Fitting a minibinder to the helices and loops of Prp31

How do you cover a greasy patch of protein without stranding the polar groups in and around it? That is the problem at this site on Prp31, a U4/U6 small nuclear ribonucleoprotein, here from Myxobolidae. Hydrophobic side chains sit among charges and loop backbone, and a 63-residue helical minibinder has to suit them all. Every structure and binding effect described here is computed, not measured.

The target: MSLADELLADFEDLAQDTAADQPSADYEAKNLESELVKAETKKSVFLVAKLLQNPESKAIMDEISKIDIKHLLADIDTEINIVYKFLKDIYNKRFPELESLVTSASEYIQTVHYLGNVTDAVKLDGIDFLPPAIKMVVTVTASTTLGEKLTDEEMVCVNETCQYFFDLMDLKVRFLLIFII

The starting binder: SEERKEALKEILRIIFSNDKDIASYLLGIYRQNSEATVASKLYYMFGDDDVTDAVIEVLKELQ

This is the structural model for those sequences.
């Protein structure tokens, strides 16, 4: 089976799902008719007009917008936690003590990205993004680490994982700016 | 404008207090680079002088 045949099959399945949703479209239309019938039955246009002109309608629209942004940010946070757990599972081979010393995901991943396979004193002295007390504990603990060097393949995975985390953080910052702007 | 920048700083203070990973990420970049380099990166990312300035000013407050 060629790739083109797979894509055509996927497209045909999507098209049929869309066509099969005709009852869903009719259901939504029938729901609207039901609301109009209720307004006519109670002889009250104010039920309908009140909903559209009500300040509560503005508040509902504002809440919907906030919910959409919250869902996007929550999805990014969920992905960040997955990436963080995955990185810890790989990098614990190199420096297993690190995850208990640096408990912030962002600081942990920045430390992993900076150090890579190298935990010597010169490299550790160059850490500028950690609070001084944490830097000190990390430096002392690294001299007695039980960890082992990662393979080149494991280091590629670590670097890709760190970059993906940074891409997610950049995306999160960009979503925050869209909300502000 | 100064008014827009001050408003952005208040929003950023709230965001950074509620999301320590974002604050820590940006502080890490700020601490590892010159302020000019940080400003260039932020301007490249956002294309907005007021946003760039507001972020840097809030990061200075947090360090």
């Amino acid at each position: 089976m060629s790739l083109a045949d797979e894509l055509l099959a996927d497209f045909e399945d999507l098209a049929q799902d869309t066509a099969a949703d005709q009852p869903s479209a009719d259901y939504e239309a029938k729901n609207l008719e039901s609301e109009l019938v209720k307004a006519e039955t109670k002889k009250s246009v104010f039920l309908v007009a009140k909903l559209l002109q009500n300040p509560e309608s503005k508040a509902i629209m504002d809440e919907i917008s906030k919910i959409d942004i919250k869902h996007l940010l929550a999805d990014i946070d969920t992905e960040i936690n997955i990436v963080y757990k995955f990185l810890k599972d790989i990098y614990n081979k190199r420096f297993p003590e690190l995850e208990s010393l640096v408990t912030s995901a962002s600081e942990y991943i920045q430390t992993v990205h900076y150090l890579g396979n190298v935990t010597d004193a010169v490299k550790l002295d160059g850490i500028d993004f950690l609070p001084p007390a944490i830097k000190m504990v990390v430096t002392v603990t690294a001299s007695t680490t039980l960890g082992e060097k990662l393979t080149d393949e494991e280091m590629v995975c670590v670097n890709e994982t760190c970059q993906y985390f940074f891409d997610l953080m950049d995306l999160k910052v960009r979503f925050l700016l869209i909300f502000i702007i | 404008s100064e008014e827009r920048k001050e408003a952005l700083k208040e929003i950023l203070r709230i965001i950074f207090s509620n999301d320590k990973d974002i604050a820590s990420y940006l502080l890490g970049i700020y601490r590892q680079n010159s302020e000019a380099t940080v400003a260039s990166k932020l301007y490249y990312m956002f294309g907005d002088d007021d946003v760039t300035d507001a972020v840097i000013e809030v990061l200075k407050e947090l360090q």

At the outset, the binder's first helix leans on target Ile180, its second lies across Ser106, Phe166, Met169 and Phe129, and its third meets Asp170, Val173, Arg174 and Leu177. This design is the current lead until a mutant outranks it.

1. The G28F mutant's predicted binding parallels that of the current lead. Gly28, in the binder's second helix, only grazes target Gln110 and Phe129. The new ring rests against Gln110, and binder Ser24 gains a hydrogen bond to that residue, but the added contact brings no clear benefit. Glycine stays.

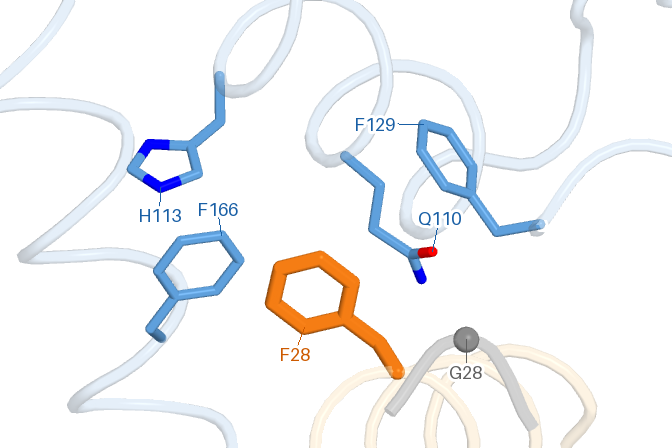
G28F near target Gln110, His113, Phe129 and Phe166, with the old residue gray, the new one orange and the target's residues blue. In every panel, a dashed line is a polar contact in that particular model; the text goes by what most predictions agree on, which may be fewer bonds.

2. The L8W mutant is predicted to bind less tightly than the current lead. Leu8, in the first helix, just brushes target Ile180. With tryptophan there, the binder cannot be placed reliably, so crowding by the large ring is only a guess.

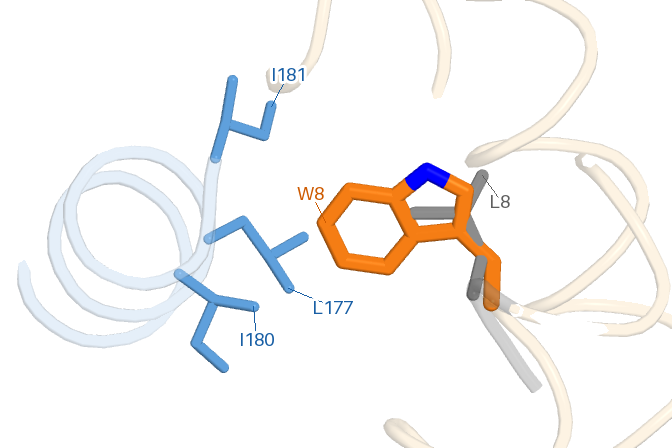
L8W with target Leu177, Ile180 and Ile181.

3. Introduce D19P, and the computed verdict is severe impairment. Asp19, in the loop before the binder's second helix, forms a salt bridge with target Lys172, though it also lies near the like-charged Asp77. The mutant's position is uncertain. Proline removes the charge and restricts the backbone, and either could be responsible.

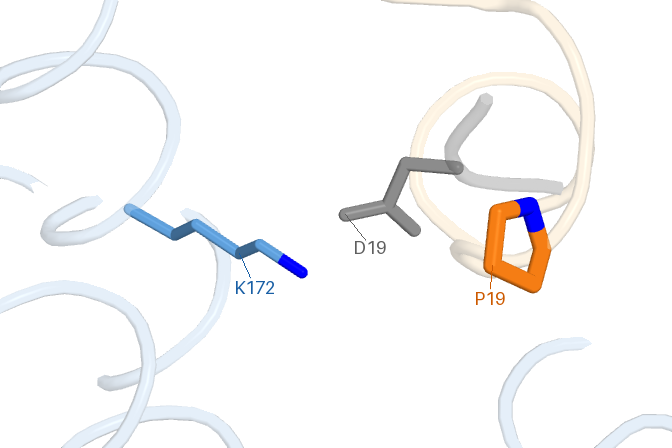
D19P laid onto the earlier pose, beside target Lys172.

4. Y25F seems to leave predicted affinity intact. Tyr25, in the second helix, lies against target Phe166 and Met169 and hydrogen-bonds to Asp170. Phenylalanine gives up that bond, keeps the ring contacts and a backbone hydrogen bond to Ser106, and reaches Val173. The hydroxyl looks dispensable, but the lead keeps it.

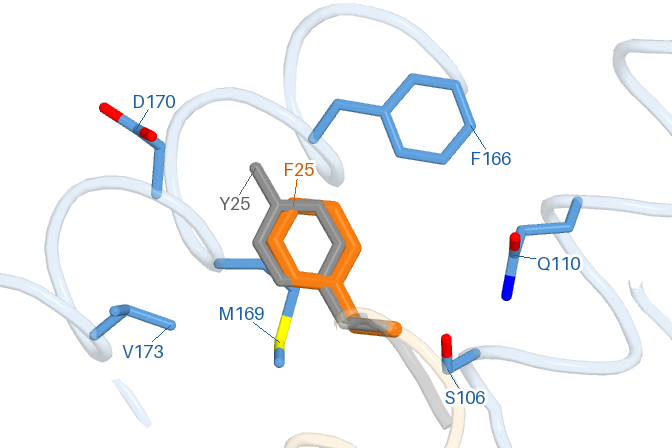
Y25F among target Ser106, Gln110, Phe166, Met169, Asp170 and Val173, with the old binder laid onto the new pose.

5. Mutant Y25T is modelled as a badly compromised binder. No dependable arrangement of the complex emerges. Threonine offers a hydroxyl but is probably too short to cover target Phe166 and Met169. Together with Y25F, this suggests that the ring is what matters.

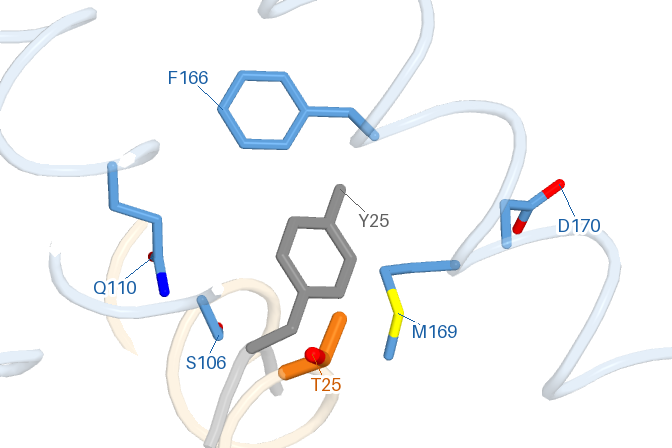
Y25T with target Ser106, Gln110, Phe166, Met169 and Asp170.

6. D21L is predicted to be highly beneficial for binding. Asp21, early in the second helix, hydrogen-bonds to target Ser104 and Ser106. Leucine trades those bonds for close contact with Ile80 and Met169 while still touching Ser106, so this spot appears to prefer a hydrocarbon to a charge. Elsewhere, binder Leu12 reaches Leu177, Gln32 bonds to the backbone of Gly126 and Asp128, and Asp19 is no longer close to Asp77. This mutant becomes the current lead.

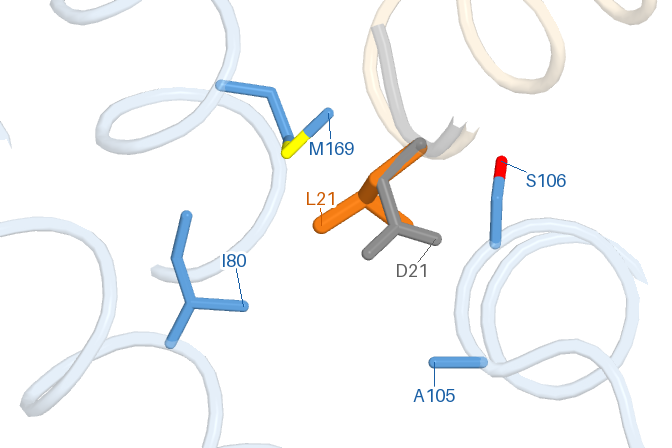
D21L among target Ile80, Ala105, Ser106 and Met169, with the old binder laid onto the new pose.

7. The L21N mutant's computed binding falls far short of the current lead's. Asparagine restores a hydrogen bond to the backbone of target Ser106 but abandons Ile80 and Met169, and binder Gln32 loses its bonds to the target loop. Since a neutral amide also fares poorly, leucine's advantage probably comes from hydrophobic contact, beyond simply removing a charge.

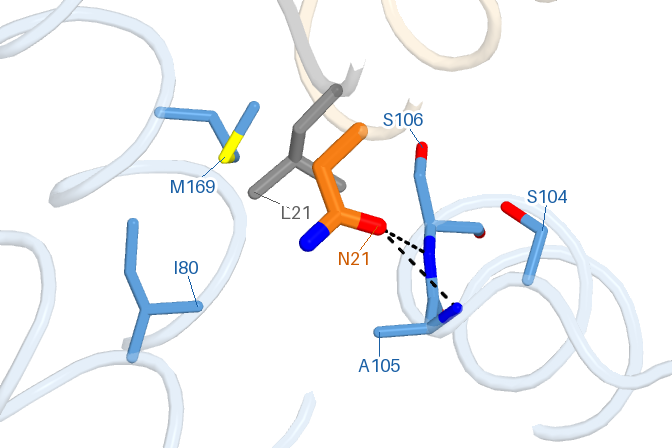
L21N with target Ile80, Ser104, Ala105, Ser106 and Met169.

8. The E2N mutant is expected to bind about as tightly as the current lead. Neither glutamate nor asparagine at this end of the first helix keeps any lasting contact with the target. The replacement is not adopted.

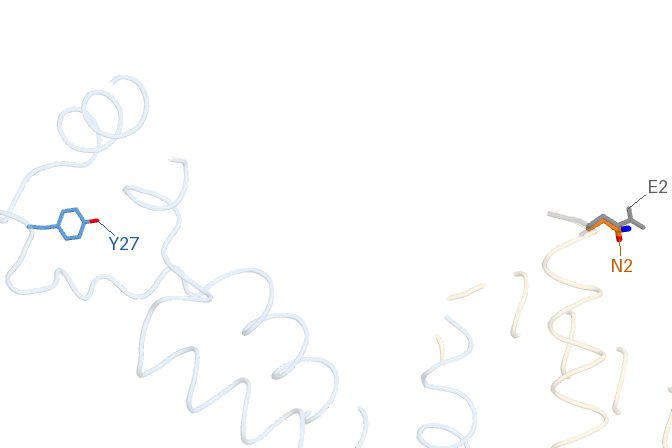
E2N shown with target Tyr27.

9. With R31K, the predicted verdict is improvement. Arginine and lysine at this second-helix position both lie against target Phe129, and both are positive. Elsewhere, binder Tyr25 settles against Asp170, while Met45 loses a backbone hydrogen bond to Arg174. These small shifts do not clearly explain the gain. Lys31 joins Leu21 in the current lead.

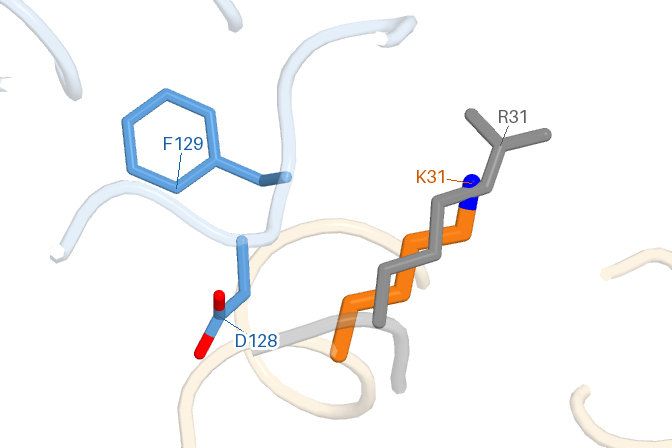
R31K beside target Asp128 and Phe129.

10. Q32G sharply diminishes predicted affinity. Gln32, in the second helix, hydrogen-bonds to the backbone of target Gly126 and Asp128 and nestles against Asp128 and Phe129. Glycine leaves only a faint touch on Asp128, and neighboring Lys31 loses Phe129. The glutamine appears to fasten the binder to this loop.

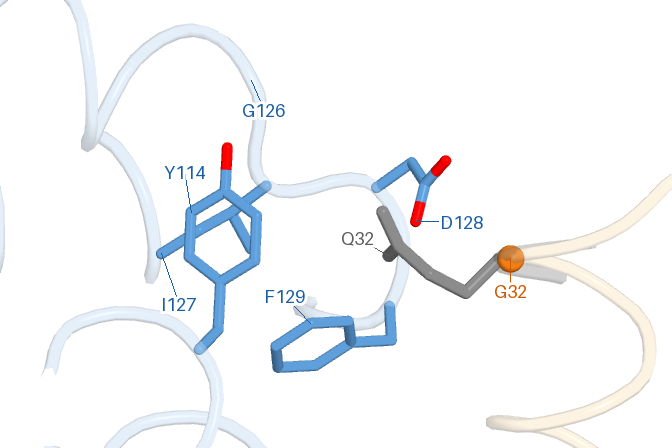
Q32G with target Tyr114, Gly126, Ile127, Asp128 and Phe129.

11. Mutant L12K behaves as a far weaker binder in the prediction. Leu12, in the first helix, rests on target Leu177, whereas lysine finds no stable partner. The binder also loses contacts from Leu8 to Ile180 and from Ile22 to Leu176, and Lys41's salt bridge to Asp170. A charge probably sits poorly against this hydrophobic stretch.

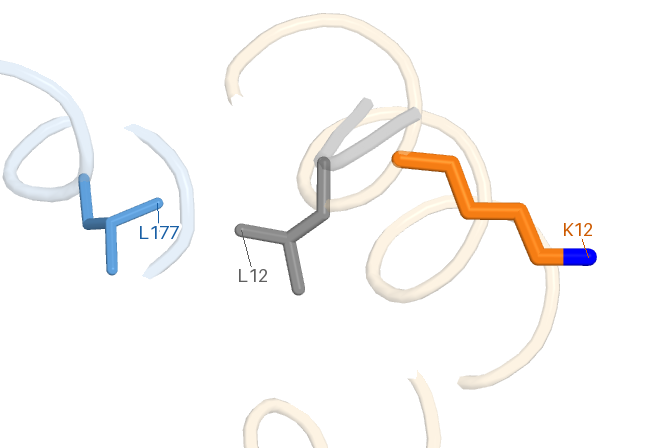
L12K near target Leu177.

12. I29L is computed to be neutral for binding. Both isomers at this second-helix position only skim target Gln110, so rearranging the branch changes little at the interface. The lead keeps isoleucine.

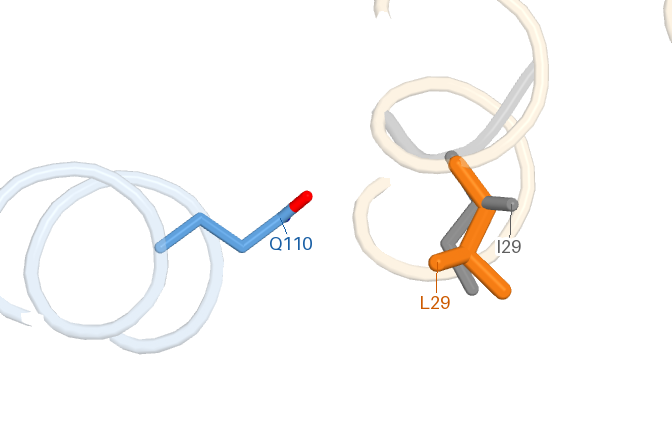
I29L near target Gln110.

13. The Q32N mutant underperforms the current lead by a wide margin in predicted binding. Asparagine still touches target Phe129 but makes none of glutamine's hydrogen bonds to the loop. It has the same amide on a chain one carbon shorter, which suggests, along with Q32G, that the amide has to reach the target's backbone.

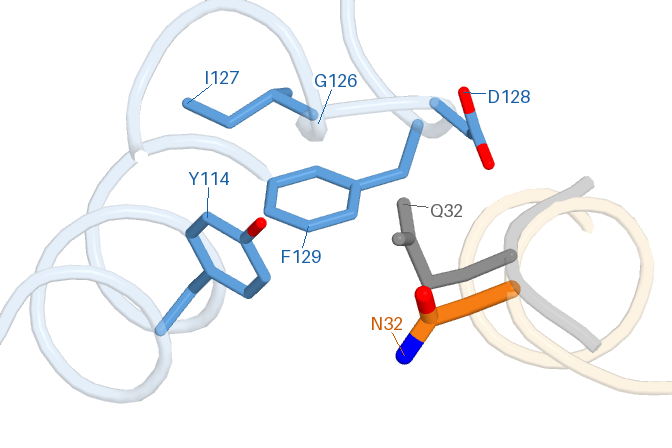
Q32N with target Tyr114, Gly126, Ile127, Asp128 and Phe129.

14. The K31I mutant is predicted to bind much less tightly than the current lead. Lys31 lies along target Phe129, but the isoleucine version has no trustworthy placement, so contacts cannot explain the loss. Arginine and lysine are both long, flexible and positive, and some of that may matter beside the acidic Asp128.

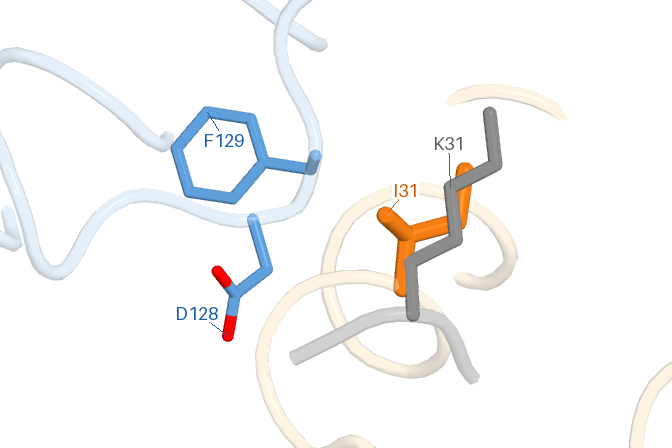
K31I laid onto the earlier pose, beside target Asp128 and Phe129.

15. If R4W is introduced, the modelled verdict is impairment. Arg4, in the first helix, has no persistent target contact, and tryptophan merely grazes Ile180. Meanwhile, binder Tyr25 and Lys41 lose their packing and salt bridge, respectively, with Asp170, and Leu26 leaves Val173. The bulky ring may shift the binder while offering little in return.

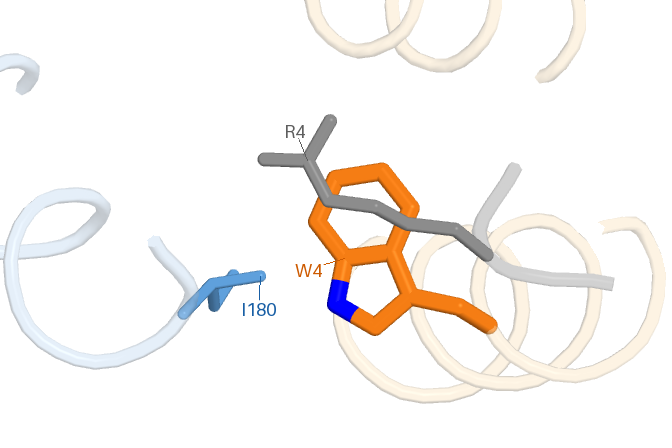
R4W near target Ile180, with the old binder laid onto the new pose.

16. F46V appears to enhance computed affinity. Phe46, in the third helix, spans target Val173, Arg174 and Leu177, while valine touches only Leu177. Yet binder Tyr25 now reaches Val173, and Val51 and Val55 of the fourth helix close on Leu177 as Leu12 leaves it. The smaller side chain may let the surrounding helices sit closer. Val46 is carried forward.

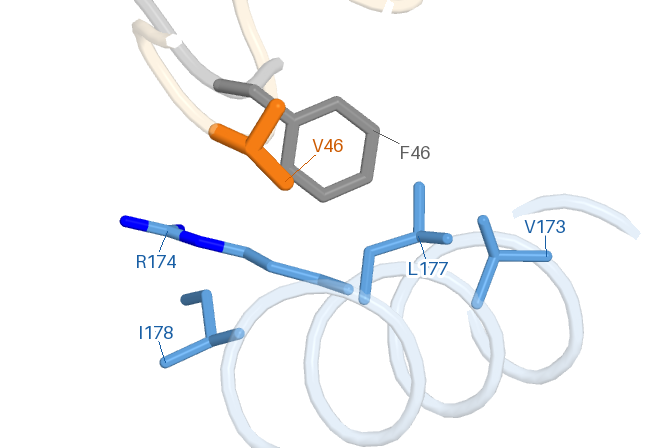
F46V with target Val173, Arg174, Leu177 and Ile178.

17. Mutant G28M is modelled as a poorer binder than the current lead. Methionine presses on target Gln110, which glycine hardly reaches, but binder Lys31 loses Phe129, Gln32 loses its bond to Gly126, and Tyr25 loses its backbone bond to Ser106. Those losses may explain the result. Bulk alone does not, since phenylalanine was tolerated here in the starting design.

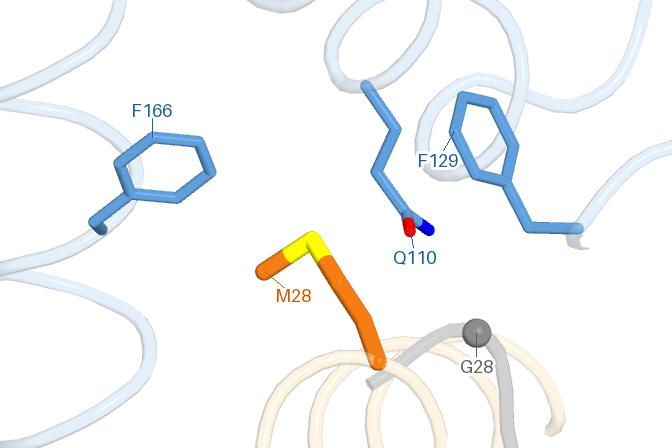
G28M with target Gln110, Phe129 and Phe166.

The best design overall is D21L/R31K/F46V, with a confidently modelled interface and far better predicted binding than the start.

Its sequence: SEERKEALKEILRIIFSNDKLIASYLLGIYKQNSEATVASKLYYMVGDDDVTDAVIEVLKELQ

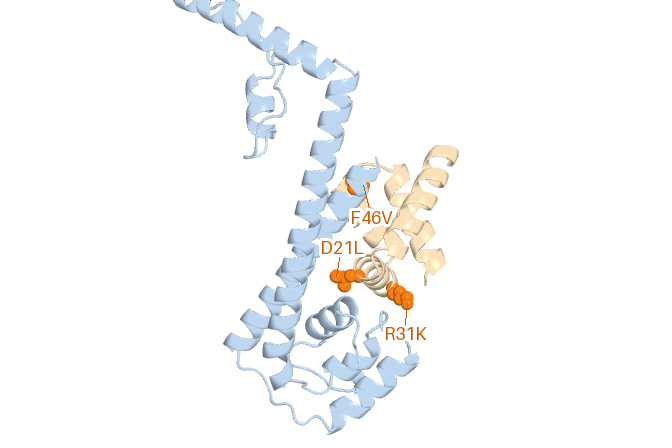
The final complex, with the target pale blue, the binder pale orange and the side chains that differ from the start as orange spheres.

So what does this target want? The predictions favor hydrophobic cover for its helices: leucine at binder position 21 against Met169, an aromatic ring at 25 over Phe166 and Met169, and valine over phenylalanine at 46, beside Leu177. Leu8, Ile11 and Leu12 gather around target Ile180, and Ile22 covers Met169, Lys172, Val173 and Leu176.

Around that core, they favor well-placed polar groups. Binder Gln32 has the length to bond to the backbone of the target's Gly126 to Phe129 loop, and Lys31 lies along Phe129. Asp19 and Lys41 pair with target Lys172 and Asp170, although no mutant isolates the value of either charge.

The predictions argue against small polar residues at binder positions 21 and 25, a shorter side chain at 32, lysine at 12, proline at 19 and isoleucine at 31. They also give no reward for extra bulk at 4, 8 or 28.